Editing a nanobody against a Streptomyces Scr1 family regulator

The target was an Scr1 family TA system antitoxin-like transcriptional regulator from Streptomyces, possibly a single domain of it.

Target sequence: MPGIWIYASTLVPGPLQVPRYRMAVRAYPFAGESGHFEADLPRDIPAAFVLEESVLHHQVGDPDIMTAQISHLIGLLSVDSDISIAVIPLQSARSVGQLPREPFAIINGHKVLLPVASLPLEISHRDQVSRYSSAFFWLHQAALTGAAARRHLESLAGLQPALHTDRKT

Starting nanobody, numbered sequentially along the chain: QVQLQESGGGLVQAGGSLRLSCAASGNIFRLGMIGWYRQAPGKEREFVAAILGDGTLNYADSVKGRFTISRDNAKNTVYLQMNSLKPEDTAVYYCASRFKDYWGQGTQVTVSS

Folding the sequences together gives this model.
């Protein structure tokens, strides 16, 4: 059964964004040209996300926003839901079919959306949809899933600047 | 709680055929990208075949032309038809949904020479 498959290599995709991250992205000039999938997910449709780790290293807004954004992803990985999140580590050994590429979404197994410039391109030709489906499959094969993805995100959250206040001596 | 369950393994002579079945829970089946993996003794688990959400079929080079993956949406079941079996195909075969990192318990396939 088809669902929605999203590969993100630039910014956190819209459905996964916390409000502060979303507002920070929209404040940039030419935000629609940032090459990320912005549309909300329909309810009752399962979704799978493959995120390049680099997406989480690009500071959108300030470090507090990035901490909140990563914490949200960890939270999503900690519950059983119709959303799957996989993360490709920066240092993953990759075959040729797993090299980083343009962001894309595959909708219900029959349409590809490319988030470009001012308007997303839509591709419905069966051969092209099949190529993107295979690309998503091989990219996902390079990714951490489940508990491994959650632990990886927790490690990344530990690299954010500390927000605690030191106690007096 | 069993999310994926394999059946259909067994002992077969080289050149023979087997059909494996993978029964999936409804929410796992709807996510798509259910595939077959195998692990021979002393080797790492390797990809065999997957059926993608759009119906695209992916196969490992070692099984192309001999194995066929299919699905029955009404039964939430994915099948692996294995023909022209070789001793090198001997392994425990796992059904998996990589989206949730769910794996079945595995079914043994043994191909005697």
């Amino acid at each position: 059964m088809p669902g929605i498959w999203i590969y993100a290599s630039t910014l956190v995709p819209g459905p996964l964004q916390v409000p502060r991250y979303r507002m920070a992205v929209r404040a940039y000039p030419f935000a629609g040209e940032s090459g990320h999938f912005e549309a909300d997910l329909p309810r009752d449709i399962p979704a799978a996300f493959v995120l390049e780790e680099s997406v989480l290293h690009h500071q959108v807004g300030d470090p507090d926003i990035m901490t909140a954004q990563i914490s949200h992803l960890i939270g999503l990985l900690s519950v059983d839901s119709d959303i799957s999140i996989a993360v490709i580590p920066l240092q993953s050994a990759r075959s040729v079919g797993q090299l980083p590429r343009e962001p894309f979404a595959i909708i219900n197994g029959h349409k590809v959306l490319l988030p470009v410039a001012s308007l997303p391109l839509e591709i419905s030709h069966r051969d092209q949809v099949s190529r993107y489906s295979s690309a998503f499959f091989w990219l996902h094969q390079a990714a951490l899933t489940g508990a491994a993805a959650r632990r990886h995100l927790e490690s990344l959250a530990g690299l954010q600047p500390a927000l605690h206040t030191d106690r007096k001596t | 709680q069993v999310q994926l369950q394999e059946s259909g393994g067994g002992l077969v002579q080289a050149g023979g055929s087997l059909r494996l079945s993978c029964a999936a829970s409804g929410n796992i089946f709807r996510l798509g990208m259910i595939g077959w993996y195998r692990q021979a003794p002393g080797k790492e688990r390797e990809f065999v075949a997957a059926i993608l959400g759009d119906g695209t079929l992916n196969y490992a080079d070692s099984v192309k032309g001999r194995f066929t993956i299919s699905r029955d949406n009404a039964k939430n079941t994915v099948y692996l038809q294995m023909n022209s079996l070789k001793p090198e195909d001997t392994a425990v075969y796992y059904c998996a949904s990589r989206f949730k990192d769910y794996w079945g318990q595995g079914t043994q396939v043994t191909v005697s020479s």

All structures and all changes in binding described here were computed, and none was checked by experiment.

1. The edit p.Phe99Trp, in CDR3, was favored by the calculation. Phe99 had rested against the target's Trp5, Ala48, Ser84, Phe136 and His140. Tryptophan kept the backbone hydrogen bond to Ser84 and the packing on Trp5, Ala48 and Ser84, but not on Phe136 or His140, and the binder's Met33 lost contact with Trp5. The broader ring may have covered this largely nonpolar patch better, although the contacts alone did not explain the gain. This variant became the parent, the design on which further edits were made.

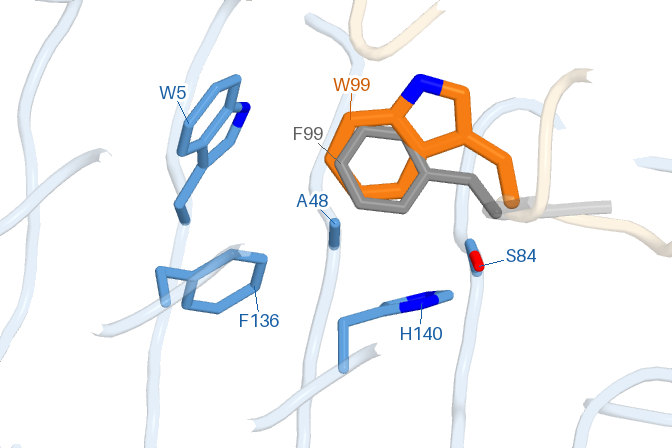
The p.Phe99Trp edit beside target Trp5, Ala48, Ser84, Phe136 and His140, with the old side chain gray, the new one orange and target residues blue. The close-ups each come from a single predicted structure, whose polar contacts are dashed; the text follows the consensus of the predictions, so the two can differ.

2. In CDR2, p.Gly53Asn was neither favored nor disfavored. Glycine had only grazed the target's Met1 and Trp5, whereas asparagine packed against both. There seemed to be room for a side chain here, but little reward for adding one. The parent was unchanged.

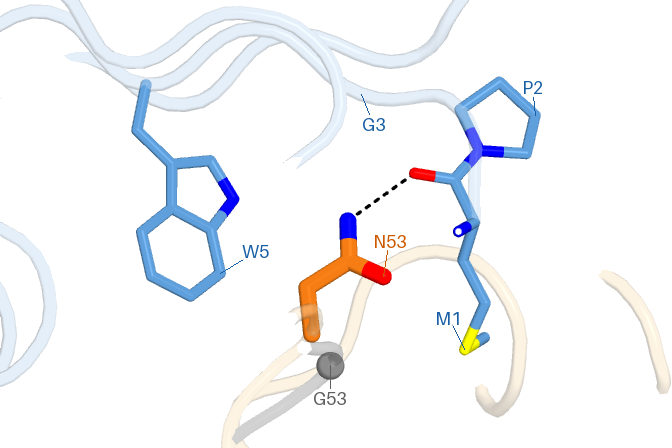
The p.Gly53Asn edit with target Met1, Pro2, Gly3 and Trp5.

3. The calculation strongly disfavored p.Ala50Arg/p.Asn58Leu/p.Lys100Val. In the parent, CDR2 residues Ala50 and Asn58 lay against target Phe137, and Asn58 hydrogen-bonded to Ser134 and Trp138. Lys100 in CDR3 formed a salt bridge with target Asp80 and bonded to the Ser81 backbone. The variant could not be placed reliably on the target. Crowding by arginine and the loss of polar groups were both plausible causes, but no single edit could be blamed, and none was kept.

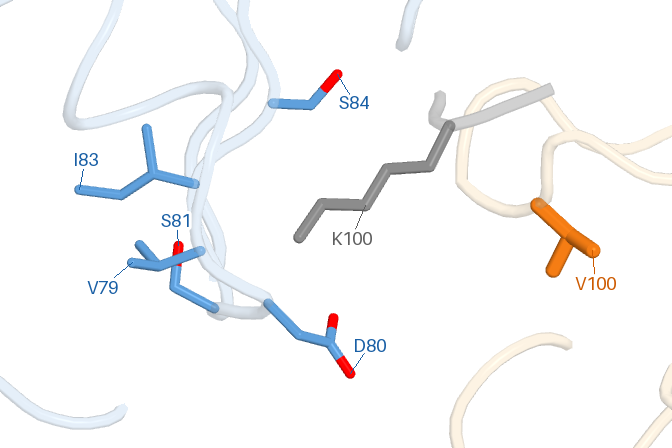
The p.Lys100Val edit, with the variant laid onto the parent's pose, near target Val79, Asp80, Ser81, Ile83 and Ser84.

4. The CDR2 edit p.Asp54Asn was favored. Like aspartate, asparagine packed on target Gly109 and hydrogen-bonded to Ser133, but it also bonded to the Gly109 backbone. An amide can donate a hydrogen bond to a backbone carbonyl, which a charged carboxylate cannot. That probably explained the gain, even though the binder's Thr56 lost its bond to target Ser130. Asn54 joined Trp99 in the parent.

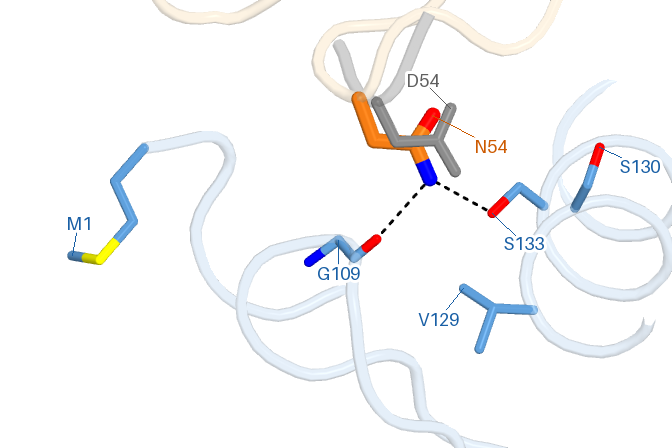
The p.Asp54Asn edit among target Met1, Gly109, Val129, Ser130 and Ser133.

5. The same exchange in CDR3, p.Asp101Asn, was disfavored by the calculation. Both residues made only glancing contact with target Thr145, and the binder's Arg30 gained packing on target Pro46. These contacts offered no explanation for the decline. The negative charge may have helped support the loop, and Asp101 stayed.

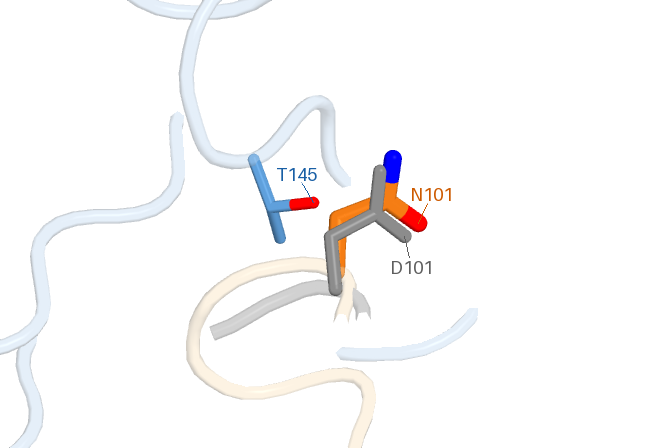
The p.Asp101Asn edit near target Thr145.

6. In CDR1, p.Met33Leu was disfavored. Methionine had reached the target's Phe136, Phe137 and His140, while leucine reached only Phe137. New packing of binder Arg30 on target Pro46 did not compensate. The shorter, branched side chain may have fitted less well among these rings, so the parent kept methionine.

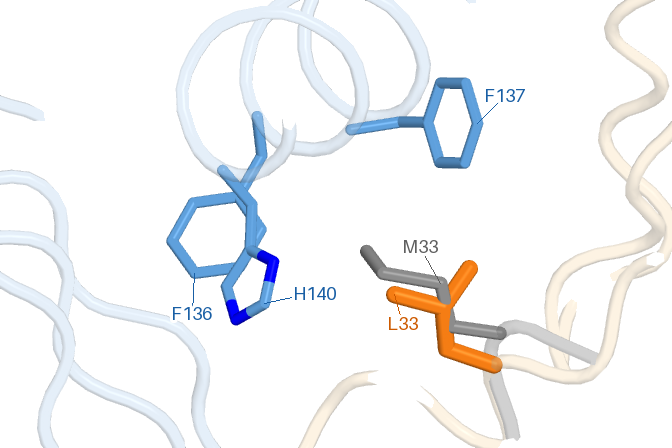
The p.Met33Leu edit beside target Phe136, Phe137 and His140.

7. The edit p.Leu52Tyr was heavily disfavored. This CDR2 leucine had nestled against target Trp5, Ser133 and Phe137, and with tyrosine the calculation found no dependable arrangement of the complex. A long, rigid ring tipped with a hydroxyl was probably too much for a space that suited leucine. The edit was dropped.

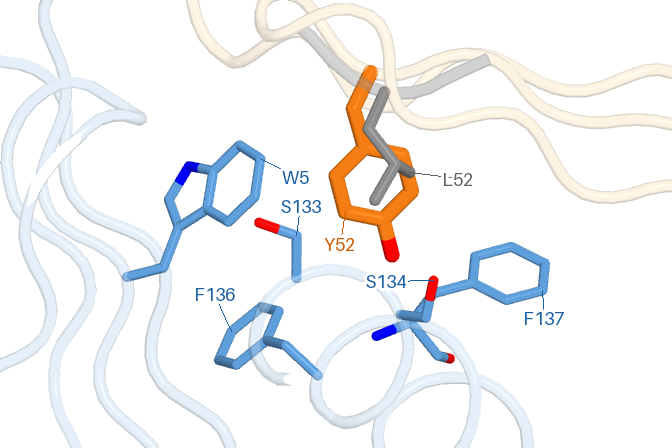
The p.Leu52Tyr edit with target Trp5, Ser133, Ser134, Phe136 and Phe137.

8. The calculation came down strongly against p.Asn54Ile. Isoleucine packed on target Gly109, Val129 and Ser130, and its backbone bonded to Arg126, but asparagine's hydrogen bonds to Gly109 and Ser133 were gone. Nearby, binder Thr56 traded packing on Ser133 for a bond to Ser130. Nonpolar contact was apparently a poor substitute for the amide's bonds, and Asn54 remained.

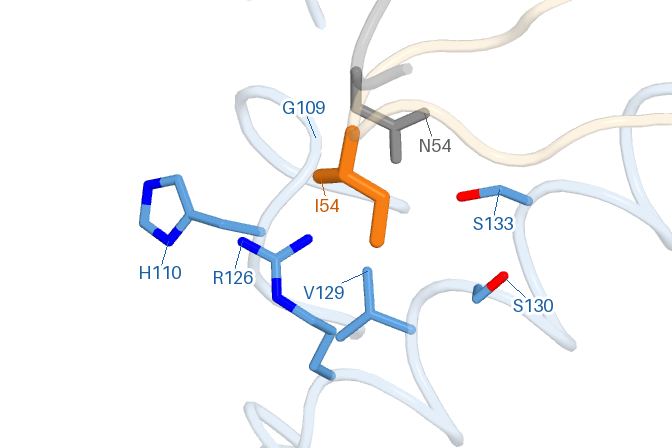
The p.Asn54Ile edit among target Gly109, His110, Arg126, Val129, Ser130 and Ser133.

9. Further along CDR2, p.Leu57Phe was disfavored. Leucine had just brushed target Ser134, and phenylalanine made no lasting contact with the target. So small a change at the interface did not account for the result, which may have arisen within the nanobody itself. Leu57 was retained.

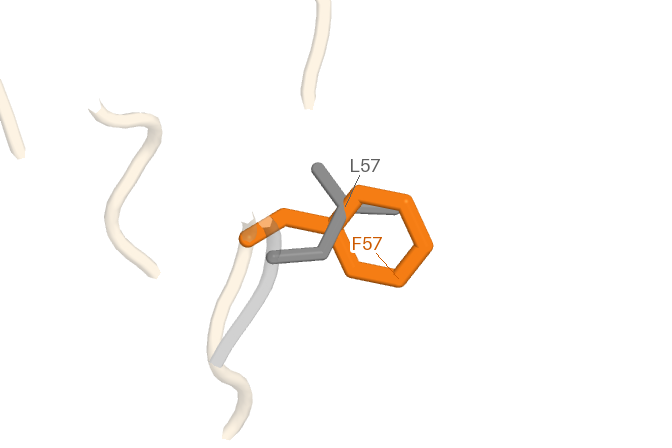
The p.Leu57Phe edit, with no target residue close enough to be drawn.

10. The edit p.Asn54Ser was strongly disfavored by the calculation. Serine still packed on target Gly109 and hydrogen-bonded to Ser133, but it lacked the bond to the Gly109 backbone, and binder Thr56 lost its packing on Ser133. Being polar was therefore not enough. Serine was probably too short to bond to both partners, and the parent kept asparagine.

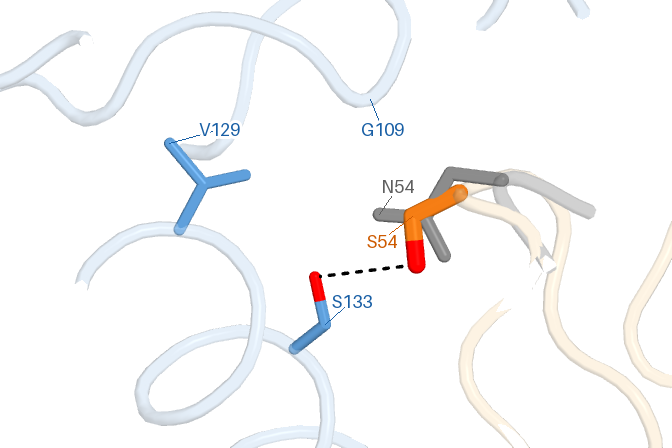
The p.Asn54Ser edit with target Gly109, Val129 and Ser133.

11. The combination p.Gly53Asn/p.Leu57Ile/p.Lys100Arg was disfavored. Asn53 packed on target Met1, where glycine had only skimmed Trp5, and Ile57 lost leucine's faint contact with Ser134. Lys100 had bonded to the backbone of target Ser81 and Ile83, but arginine found no stable partner. Elsewhere, binder Thr56 gained a bond to Ser130, and binder Asp101 bonded to and packed on Thr145. Losing the hold at position 100 may have mattered, though the edits could not be separated. The parent stood.

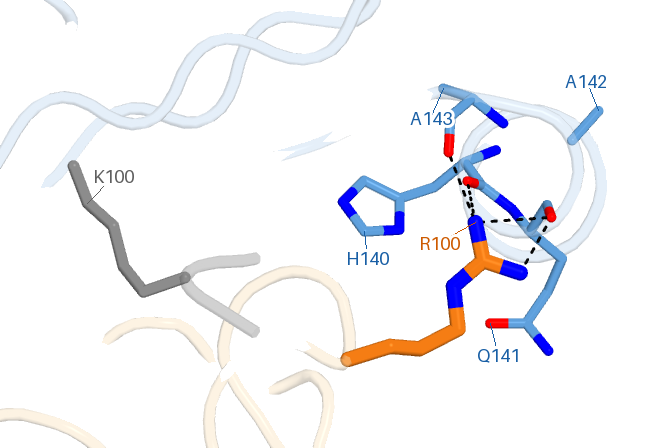
The p.Lys100Arg edit, with the parent laid onto the variant's pose, near target His140, Gln141, Ala142 and Ala143.

12. Together, p.Met33Ile/p.Thr56Ser/p.Leu57Gln were strongly disfavored. Ile33 only grazed target Phe136 and Phe137, where methionine had packed on both and on His140. Ser56 replaced threonine's packing on target Ser133 with weak contact at Ser130 and Ser133, and Gln57 had no regular partner. The binder's Asn58 also lost its bond to Ser134. The hold on this target helix seemed to loosen at several points, without one identifiable cause, and the set was discarded.

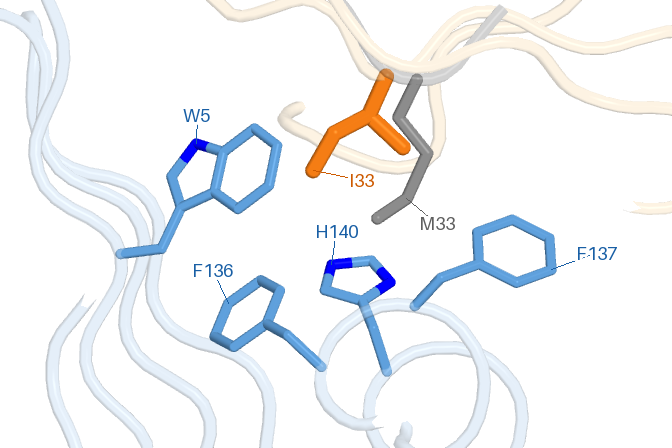
The p.Met33Ile edit beside target Trp5, Phe136, Phe137 and His140.

13. The calculation strongly favored p.Met33Glu/p.Gly53Asn/p.Lys100Arg. Glu33 gave up methionine's aromatic contacts and made no steady ones of its own, while Asn53 lightly touched target Met1, Pro2 and Trp5. Arg100 kept lysine's bond to the Ser81 backbone, lost the one to Ile83, and gained packing and a salt bridge with target Asp82. Elsewhere in the binder, Arg30 replaced Leu31 against target Pro46, Asn54 gained packing on Trp5, Arg98 bonded to the His140 backbone, and Trp99 stopped packing on Ser84.

The salt bridge and this wider resettling might explain the gain. Round 11 had the same parent and also carried Asn53 and Arg100, with Ile57 in place of the edit at 33, so the value of that pair depended on context. The contacts did not reveal what Glu33 contributed. All three edits entered the parent.

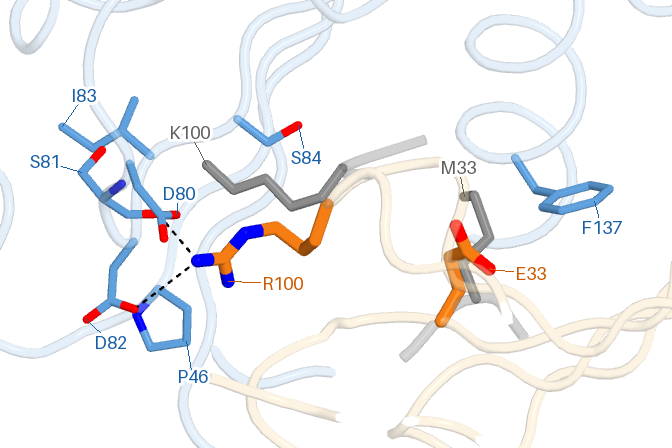
The p.Lys100Arg and p.Met33Glu edits with target Pro46, Asp80, Ser81, Asp82, Ile83, Ser84 and Phe137.

14. In CDR3, p.Arg98Trp was sharply disfavored. Arginine had hydrogen-bonded to target His140 and to the backbone of His140 and Ala143, and had packed on Gln141. Tryptophan instead packed on Trp5, Phe136 and Phe137, with a bond from its own backbone to His140. Binder Trp99 swapped its backbone bond to Ser84 for packing, Asn53 gained packing on Trp5 as Asn54 lost it, and Thr56 left Ser134. The ring probably both sacrificed arginine's polar network and disturbed its neighbors. Arg98 stayed.

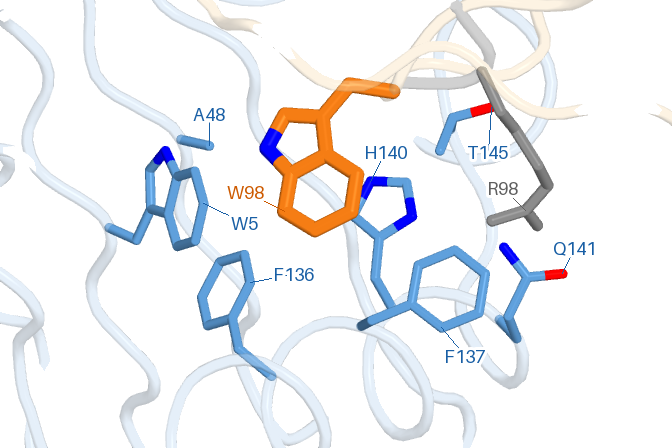
The p.Arg98Trp edit among target Trp5, Ala48, Phe136, Phe137, His140, Gln141 and Thr145.

15. The calculation was essentially indifferent to p.Asn53Gln. The longer amide packed on target Met1, where asparagine had only skirted Met1, Pro2 and Trp5. As in round 2, closer contact with the start of the target chain brought no clear predicted benefit, and the parent kept Asn53.

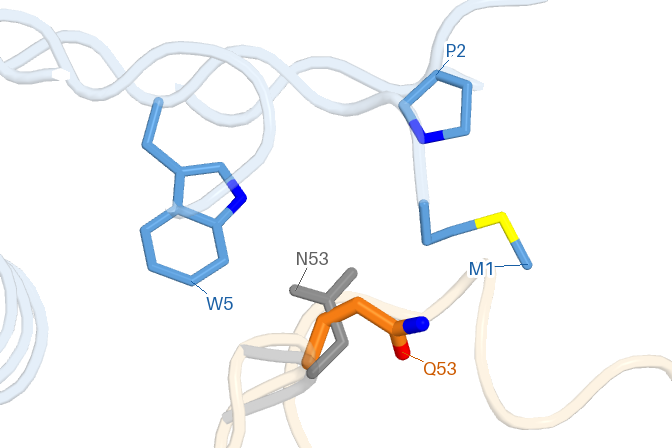
The p.Asn53Gln edit near target Met1, Pro2 and Trp5.

16. The edit p.Asn54Lys was disfavored. Lysine still packed on target Gly109, but lost the packing on Trp5 and the hydrogen bonds to Gly109 and Ser133. Binder Thr56 also left Ser134. New CDR1 contacts, from Arg30 to target Asp82 and from Leu31 to Trp5 and Pro46, did not make up the difference. Lysine can donate hydrogen bonds, but it was probably too long to place them here. Asn54 was kept.

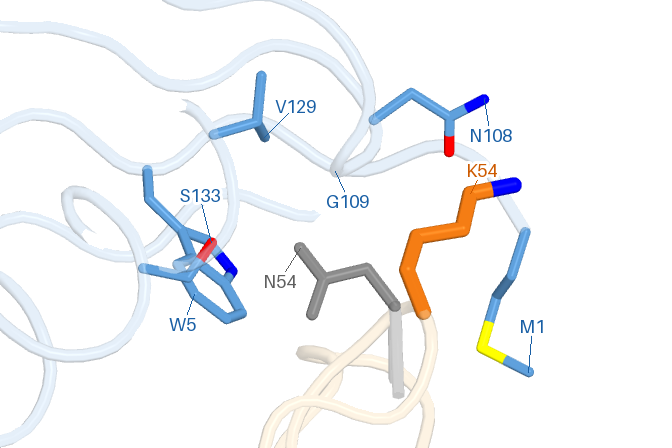
The p.Asn54Lys edit with target Met1, Trp5, Asn108, Gly109, Val129 and Ser133.

17. In CDR2, p.Asn58Val was neither favored nor disfavored by the calculation. Valine preserved the packing on target Phe137 and Trp138, while giving up the hydrogen bond to Trp138 and all contact with Ser134. Nonpolar contact with the rings may have offset those losses. The parent was left as it was.

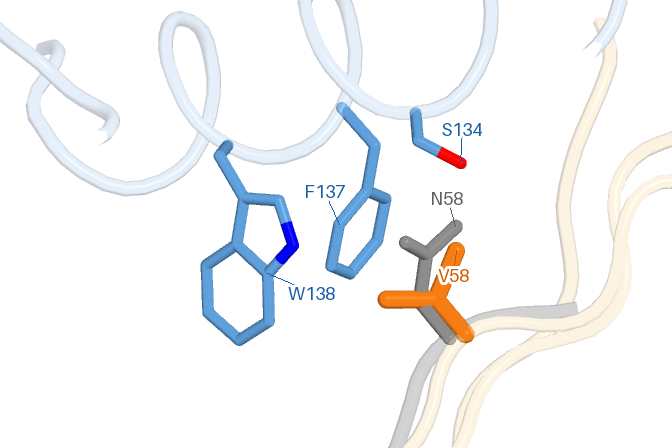
The p.Asn58Val edit beside target Ser134, Phe137 and Trp138.

The best design was the parent from round 13, carrying p.Met33Glu/p.Gly53Asn/p.Asp54Asn/p.Phe99Trp/p.Lys100Arg. The calculation strongly favored it over the starting nanobody and modelled its interface with confidence.

Final sequence: QVQLQESGGGLVQAGGSLRLSCAASGNIFRLGEIGWYRQAPGKEREFVAAILNNGTLNYADSVKGRFTISRDNAKNTVYLQMNSLKPEDTAVYYCASRWRDYWGQGTQVTVSS

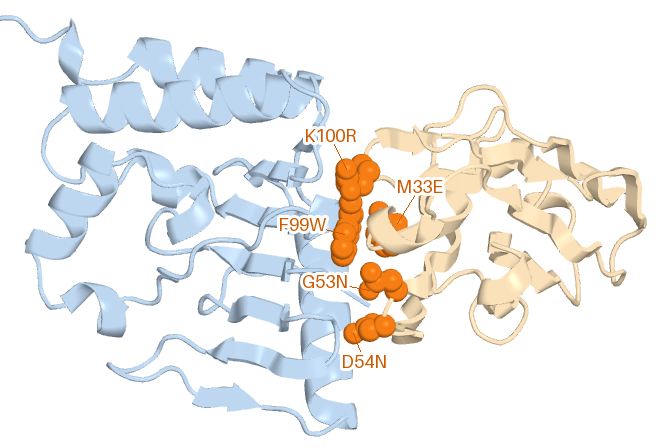
The whole final complex, with the target pale blue, the binder pale orange and the side chains that differ from the start as orange spheres.

For this target, the predictions favored a nonpolar center surrounded by precisely placed polar groups. Binder Phe47, Ala50 and Leu52 covered target Phe137, with Phe47 also reaching Trp138. Tryptophan was preferred at binder position 99, where it finally lay against target Trp5, Ala48, Phe136 and His140. Position 54 called for asparagine, the only residue tried whose side chain bonded to both the Gly109 backbone and Ser133 of the target. Arginine suited position 98, bonding to target His140 and Ala143, while framework Tyr37 bonded to Gln141 and Thr56 rested on Ser133 and Ser134. Binder Arg30 and Arg100 both met target Asp82 with positive charge, although Arg100 was favored only together with Glu33 and Asn53.

Binder position 53 tolerated glycine or an amide, and position 58 asparagine or valine. The predictions argued against tyrosine at 52, tryptophan at 98, replacing Asn54, leucine at 33, phenylalanine at 57 and asparagine at 101. They also gave little support to adding packing at the cost of the hydrogen bonds made by binder positions 54 and 98.